# Side-chain replacements in a minibinder against a DUF3077 protein

A phenylalanine sits near the middle of a long helical face on the target, a DUF3077 domain-containing protein from Gammaproteobacteria. Leucines and isoleucines lie to one side of it, with polar and acidic residues along the margins. An 88-residue minibinder is modelled against this face, using mainly its first and third helices. All structures and binding effects described here are inferred by computation, and none is measured.

Target sequence: MVKCEKKPLFVPLSPASQAVGENVLFFNANASMDAVYECANARFQAIINLLDMLHEFKSSSPNNAAVVSSVASFLLNDANTLFEELSGLALSYDKSQLDV

Starting binder: SRFLRRIRRTRRSNLRQLRRKIIRILIRIAEESEDEAVREAARAAIAEAEEDEEEEEEEEDESGEARQAIRLIRQLKQLFRPMSRMEQ

Here is the predicted structure of the unmutated complex.
Amino acid sequence: MVKCEKKPLFVPLSPASQAVGENVLFFNANASMDAVYECANARFQAIINLLDMLHEFKSSSPNNAAVVSSVASFLLNDANTLFEELSGLALSYDKSQLDV
Amino acid sequence: SRFLRRIRRTRRSNLRQLRRKIIRILIRIAEESEDEAVREAARAAIAEAEEDEEEEEEEEDESGEARQAIRLIRQLKQLFRPMSRMEQ
Repeated sequence: MVKCEKKPLFVPLSPASQAVGENVLFFNANASMDAVYECANARFQAIINLLDMLHEFKSSSPNNAAVVSSVASFLLNDANTLFEELSGLALSYDKSQLDV
Repeated sequence: SRFLRRIRRTRRSNLRQLRRKIIRILIRIAEESEDEAVREAARAAIAEAEEDEEEEEEEEDESGEARQAIRLIRQLKQLFRPMSRMEQ
């Protein structure tokens, strides 16, 4: 019996991530839970680093703040989508496997 | 269940950290920006965030915190867009 031999299942990212009227960007919903977690956490850490940089610029121009915030918005929407998927995967796994 | 609790705890901790960092940025903007409209918008965002925190006290999951974080980043983004469209 193999542990994670699922075929890829490509699920679209949220409409906010697409920025267009059709789905262009997808993630693999059948990736391992650890892979999904690491991808989501990496994006969240990138957001934290961007906001730290913005906070350190006491005389930052309004354009810099807008650019940083726009990038942070994309990253947060993606990270949120991945964490929602991760929560669903964890619930399914708990129901099927973790009674012992 | 233990795994799910760990995932939710990590996400909640991350979202609270994000909220704190955005609020600190908004406070600096409210105190230091040369544009009064920007200062006012920053104060409004801070006040709204405080109201949201009070409403989240009943929630057992992190959905409210995720919504708040998305809203705060959007508000931060909008502070530096042209304000003329909003003043019509």

Each design introduces replacements into the parent sequence, the best binder so far, and is compared with it.

## K21P + F80L

Binder Lys21 lies against target Ile48 and forms a salt bridge with Asp52, while binder Phe80 covers target Pro62, Ala65 and Ala66. The prediction for K21P + F80L is a large reduction in binding. No reliable complex emerges. Proline removes the charge and probably distorts the first helix, though leucine may share the cost.

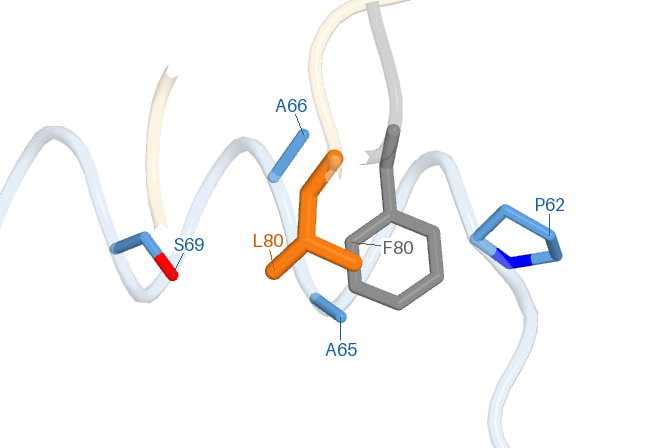
F80L near target Pro62, Ala65, Ala66 and Ser69, with the old side chain gray, the new one orange and target residues blue. Dashes in these pictures mark polar contacts in a single prediction; the description keeps to bonds found in a majority of the models.

## I70V + Q75G + K77L

Binder Ile70 touches target Leu76, binder Gln75 has no lasting partner, and binder Lys77 rests on target Ser69 and Ser70. For this binder, I70V + Q75G + K77L is predicted to hinder binding. Valine still reaches target Leu76, and the new leucine trades target Ser70 for Ala66. These shifts explain little, but glycine may destabilize the third helix.

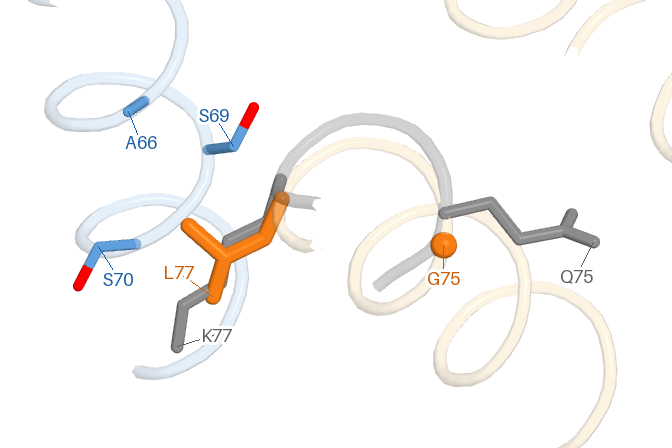
K77L and Q75G, with target Ala66, Ser69 and Ser70.

## R11K + N14Q + A69S

Binder Arg11 hydrogen-bonds to target Asn80, leans on Phe83 and pairs with Glu84. Binder Asn14 bonds to target Asn41 beside Phe44, and binder Ala69 grazes target Leu76. Compared with the parent sequence, R11K + N14Q + A69S is predicted to reduce affinity. The binder's placement becomes uncertain. Lysine keeps the charge but may be unable to bridge two partners as arginine's guanidinium group does.

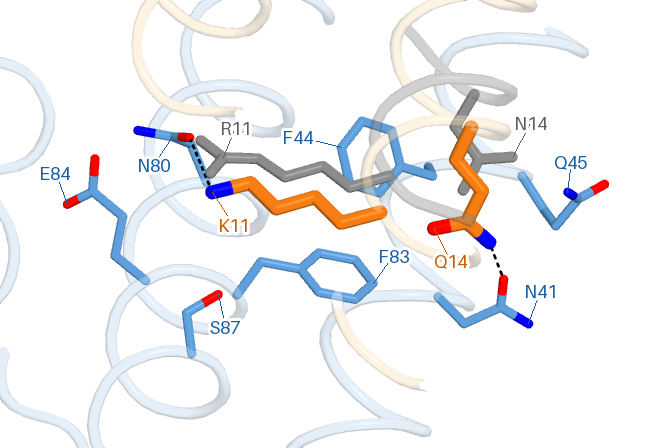
N14Q and R11K, with target Asn41, Phe44, Asn80, Phe83 and Glu84.

## S1N + L18W + F80W

Binder Ser1 makes a backbone hydrogen bond with target Asp94, binder Leu18 nestles among target Ile48, Leu51 and Leu76, and binder Phe80 covers the target's alanine patch. Once S1N + L18W + F80W is introduced, the binder is expected to be much weaker. No dependable arrangement is found, plausibly because one or both tryptophans are too bulky.

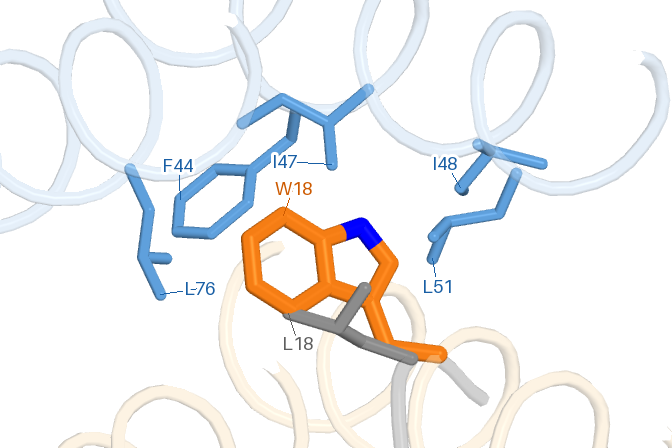
L18W among target Phe44, Ile47, Ile48, Leu51 and Leu76.

## L15A + L18M + I70K

Binder Leu15, Leu18 and Ile70 together cover target Phe44, Ile48, Leu51 and Leu76. The model suggests that L15A + L18M + I70K leaves affinity far lower than before. The complex cannot be placed with confidence. Alanine probably uncovers target Phe44, while lysine brings a charge toward the hydrophobic centre.

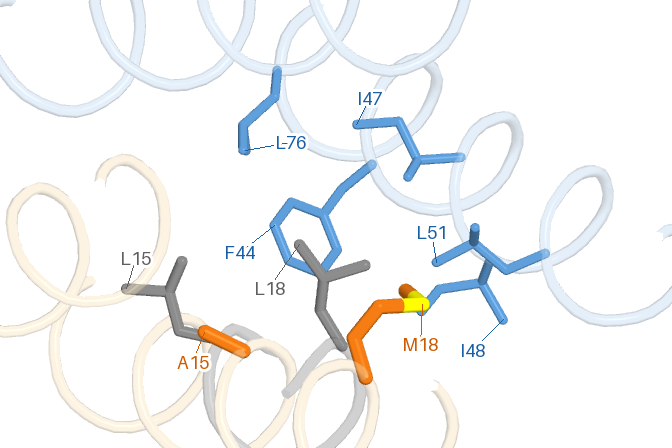
L18M and L15A laid onto the earlier design's pose, with target Phe44, Ile48, Leu51 and Leu76.

## L15F + E32Q

Binder Leu15 rests on target Phe44, and binder Glu32 only brushes target Lys58. The predicted effect of L15F + E32Q is reduced binding. The new ring reaches both Phe44 and Leu76 of the target, while the glutamine has no lasting partner. Elsewhere, binder Arg6 gains a salt bridge to target Asp34 and binder Thr10 a hydrogen bond to target Tyr37, but binder Leu4 leaves target Leu91. The contacts do not clearly explain the decline.

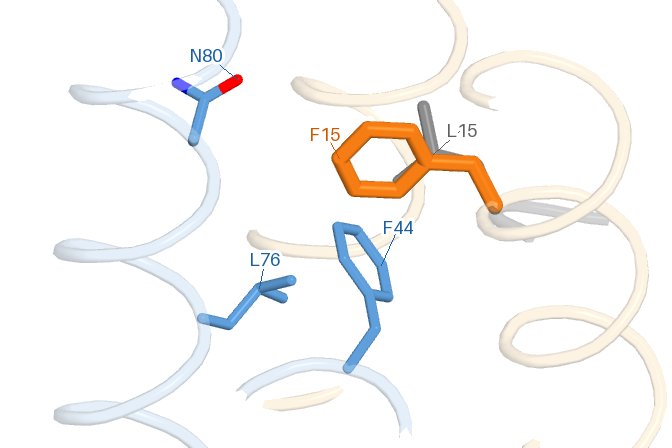
L15F, with target Phe44, Leu76 and Asn80.

## F3N + L18M

Binder Phe3 lies on target Met33, and binder Leu18 occupies the central hydrophobic patch. In this binder, F3N + L18M is expected to hinder binding. The model settles on no trustworthy pose. Asparagine is probably a poor partner for the target's methionine, although L18M may also contribute.

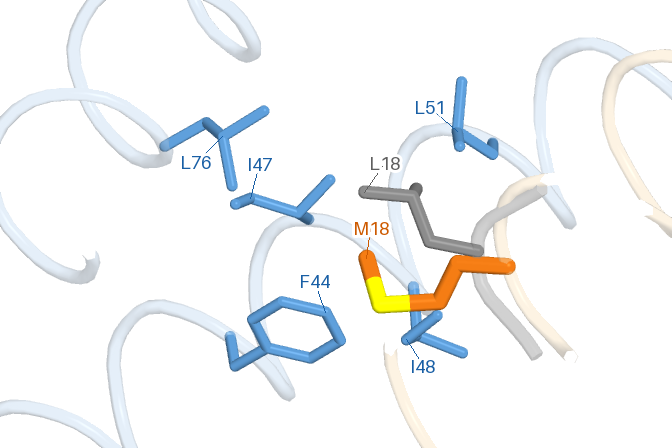
L18M laid onto the earlier design's pose, with target Phe44, Ile48, Leu51 and Leu76.

## E62T + L76S

Binder Glu62 grazes target Ser87, and binder Leu76 lightly meets target Leu51, Leu54 and Ser69. Relative to the parent sequence, E62T + L76S is predicted to reduce affinity sharply. No convincing complex forms. Such light contacts hardly account for this; the leucine may help hold the binder's own helices together.

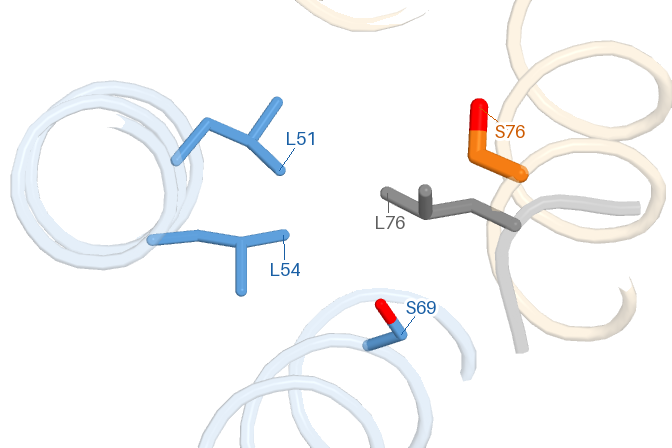
L76S, with target Leu51, Leu54 and Ser69.

## K21N + A69Y

Binder Lys21 spans target Ile48 and Asp52, while binder Ala69 just reaches target Leu76. With K21N + A69Y, the modelled binder becomes weaker. Its position is again unresolved. Asparagine lacks lysine's reach and charge, so the salt bridge may matter, but tyrosine could also crowd the interface.

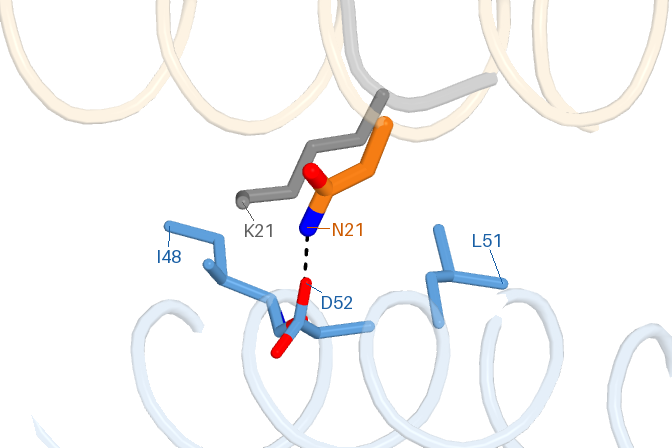
K21N, with target Ile48, Leu51 and Asp52.

## R11M + A66V + A69V

Binder Arg11 engages target Asn80, Phe83 and Glu84, and binder Ala66 and Ala69 skim target Asn80 and Leu76, respectively. The model suggests that R11M + A66V + A69V leaves affinity lower than before. No pose is well supported. Methionine cannot supply arginine's polar bonds, a likely cost, and valines suit a helix less well than alanines.

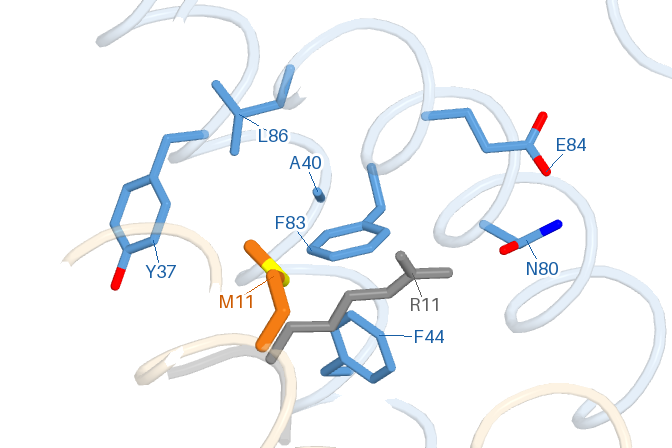
R11M, with target Tyr37, Phe44, Asn80, Phe83 and Glu84.

## R2S + F3L

Binder Arg2 has no stable target partner, and binder Phe3 touches target Met33. The prediction for R2S + F3L is enhanced binding. Serine hydrogen-bonds to target Asp94, and leucine fits against target Met33, Ala90 and Tyr93. The backbones of binder Leu3 and Leu4 also bond to target Asp94, although binder Asn14 loses its bond to target Asn41. The pair seems to seat the start of the helix against the aspartate, whose charge suits the free backbone amides there. This design becomes the parent sequence.

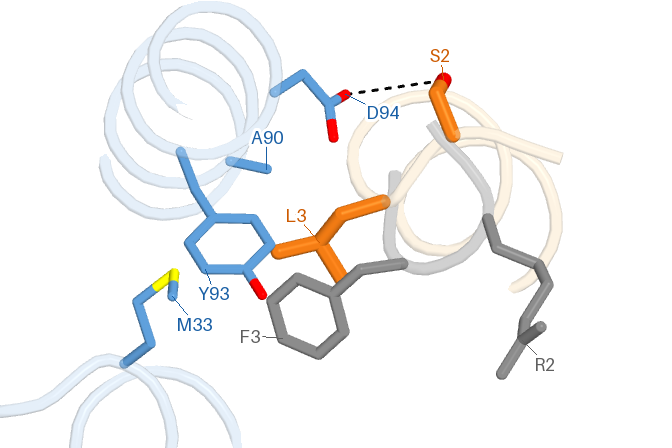
F3L and R2S, with target Met33, Ala90, Tyr93 and Asp94.

## N14D + L15S + I73Q

Binder Asn14 and Leu15 flank target Phe44, and binder Ile73 lies over target Ala72, Ser73 and Leu76. For this binder, N14D + L15S + I73Q is predicted to hinder binding severely. No credible pose remains. A charge and a small hydroxyl probably make poor neighbours for the target's aromatic ring.

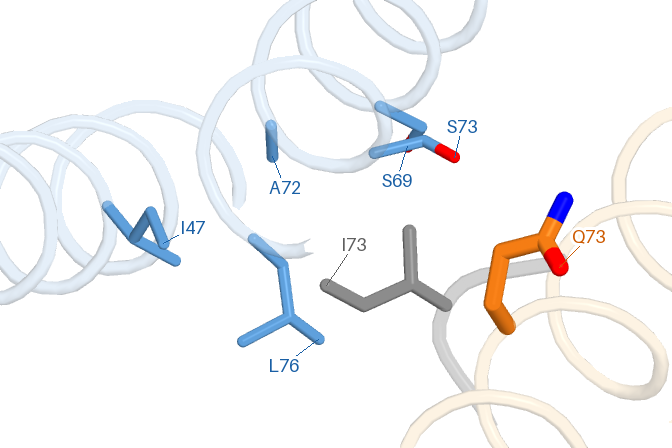
I73Q laid onto the earlier design's pose, with target Ser69, Ala72, Ser73 and Leu76.

## S2D + I22L + K77E

Binder Ser2 bonds to target Asp94, binder Ile22 touches target Leu51, and binder Lys77 rests on target Ser69 and Ser70. S2D + I22L + K77E is predicted to roughly preserve the parent sequence's affinity. The aspartate only grazes target Asp94, while leucine and glutamate keep their predecessors' contacts. Charge reversal may be tolerated at binder position 77 because its partners are neutral. The parent sequence is retained.

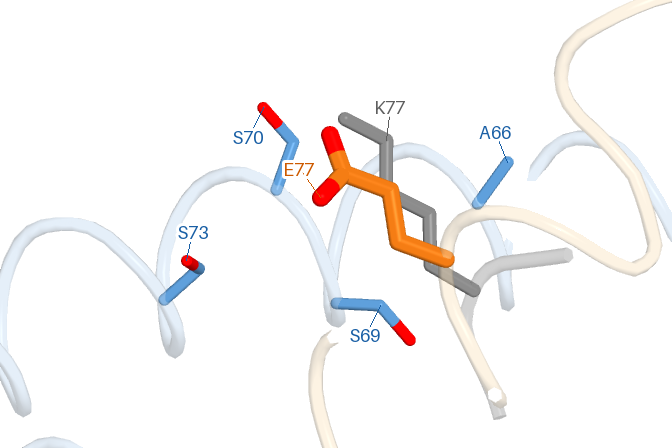
K77E, with target Ala66, Ser69, Ser70 and Ser73.

## Q17T + K77S

Binder Gln17 leans on target Ile48, and binder Lys77 on target Ser69 and Ser70. Once Q17T + K77S is introduced, the binder is expected to be neither tighter nor weaker. Threonine draws back from target Ile48, and serine keeps only target Ser69. Binder Arg28 gains a bond to the backbone of target Leu54 as binder Ser2 loses its bond to target Asp94. Neither long side chain appears essential, and the parent sequence stands.

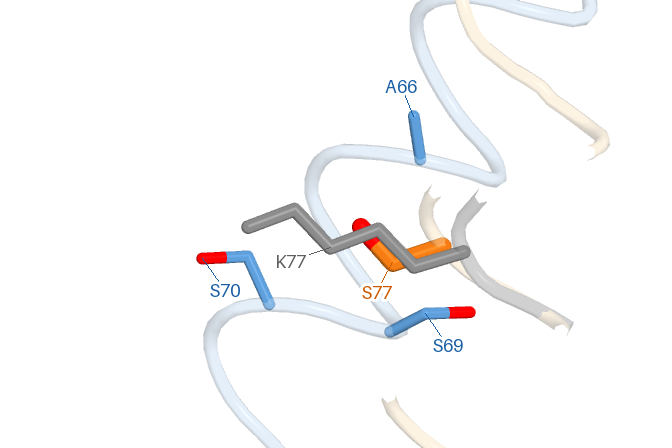
K77S, with target Ala66, Ser69 and Ser70.

## N14L + L18T + I73Q

Binder Asn14 touches target Phe44, binder Leu18 meets target Phe44, Ile48, Leu51 and Leu76, and binder Ile73 covers target Ala72, Ser73 and Leu76. The model suggests that N14L + L18T + I73Q leaves affinity higher than before. Leucine now spans target Phe44 and Phe83, glutamine hydrogen-bonds to target Ser69 and Ser73, and threonine only skims the central patch. Binder Ile70 also reaches target Asn80. Better matching of aromatic and polar surfaces plausibly outweighs the lost central packing. Because I73Q is present here too, the earlier setback with it more likely reflects N14D or L15S. All three replacements are carried forward.

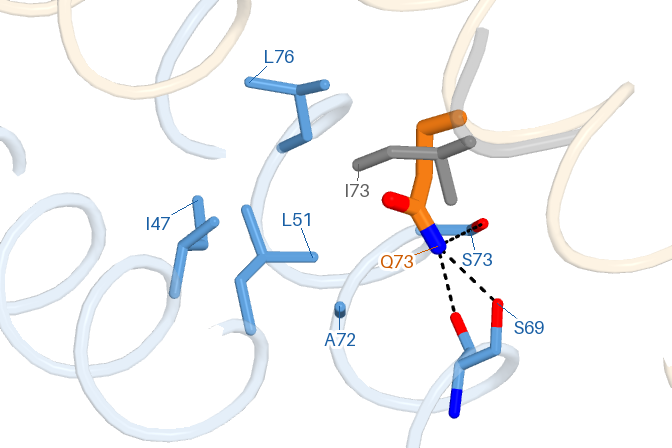
I73Q, with target Leu51, Ser69, Ala72, Ser73 and Leu76.

## K77R + F80H

Binder Lys77 rests on target Ser69 and Ser70, and binder Phe80 now covers target Leu54, Ala65 and Ala66. K77R + F80H is predicted to make essentially no difference to binding. Both new side chains touch the target only lightly. Binder Ile70 loses its contacts, but binder Leu72 meets target Leu76, binder Leu76 gains a backbone bond to target Ser69, and binder Gln73 shifts its backbone partner from target Ser69 to Ser73. These exchanges may cancel, and neither replacement is kept.

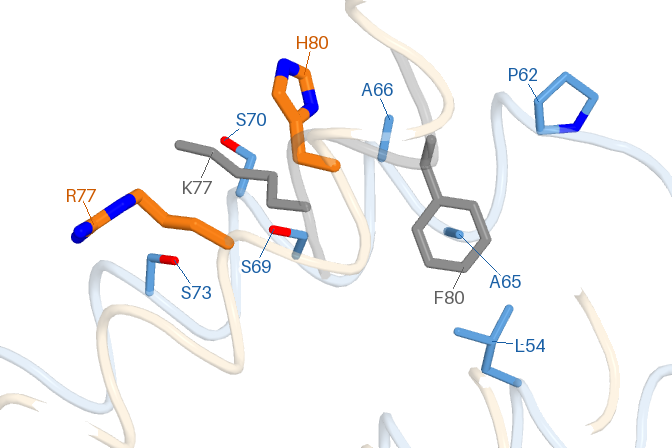
F80H and K77R, with target Leu54, Ala65, Ala66, Ser69, Ser70 and Ser73.

## A69L + K77T

Binder Ala69 grazes target Leu76, and binder Lys77 lies over target Ser69 and Ser70. For this binder, A69L + K77T is predicted to help binding. Leucine settles against target Leu76, while threonine keeps both serine contacts and hydrogen-bonds to target Ser69. Binder Ser63 gains a bond to target Glu84, binder Ile70 reaches target Asn77, and binder Phe80 meets target Ser69. Leucine may fill space that serine, valine and tyrosine suit less well, but none was tested alone, and threonine may share the credit. Both replacements are kept.

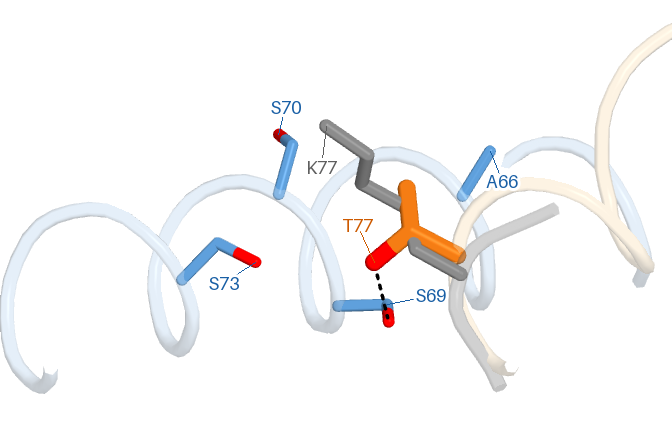
K77T, with target Ala66, Ser69, Ser70 and Ser73.

## What the target wants from a binder

The best design overall carries R2S + F3L + N14L + L18T + A69L + I73Q + K77T. Its interface is modelled with confidence, and its predicted binding is far better than that of the starting binder.

Final binder: SSLLRRIRRTRRSLLRQTRRKIIRILIRIAEESEDEAVREAARAAIAEAEEDEEEEEEEEDESGEARQLIRLQRQLTQLFRPMSRMEQ

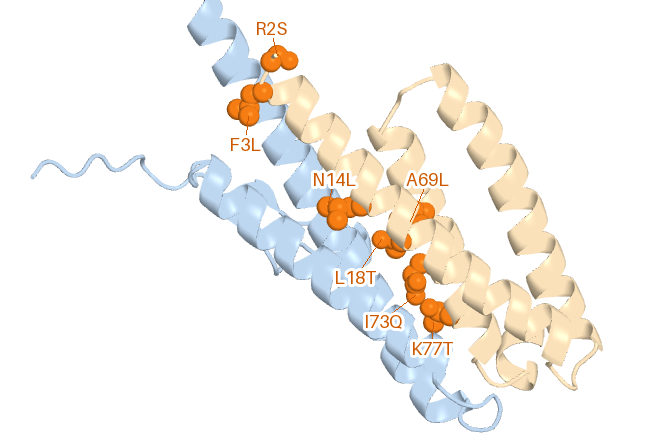
The final complex, with the target pale blue, the binder pale orange and side chains that differ from the start as orange spheres.

The predictions favor aliphatic side chains along the target's hydrophobic stripe. Binder Leu14 and Leu15 cover target Phe44, binder Leu69 and Ile70 cover target Leu76, and binder Ile22 and Ile25 cover target Leu51. A small threonine is acceptable at binder position 18. At the helix start, binder Leu3 and Leu4 meet the surface around target Ala90 and offer their backbones to target Asp94.

Along the margins, the predictions favor matched polar groups: binder Arg11 for target Asn80 and Glu84, binder Lys21 for target Asp52, binder Arg28 for the backbone around target His55, and binder Gln73 and Thr77 for target Ser69. Binder position 77 nonetheless tolerates varied polar residues.

The predictions disfavor proline or glycine within the helices, tryptophan at binder positions 18 and 80, small or charged residues beside target Phe44, and the loss of binder Arg11, Lys21 or Leu76. Every design combines replacements, so each single-position preference remains an inference.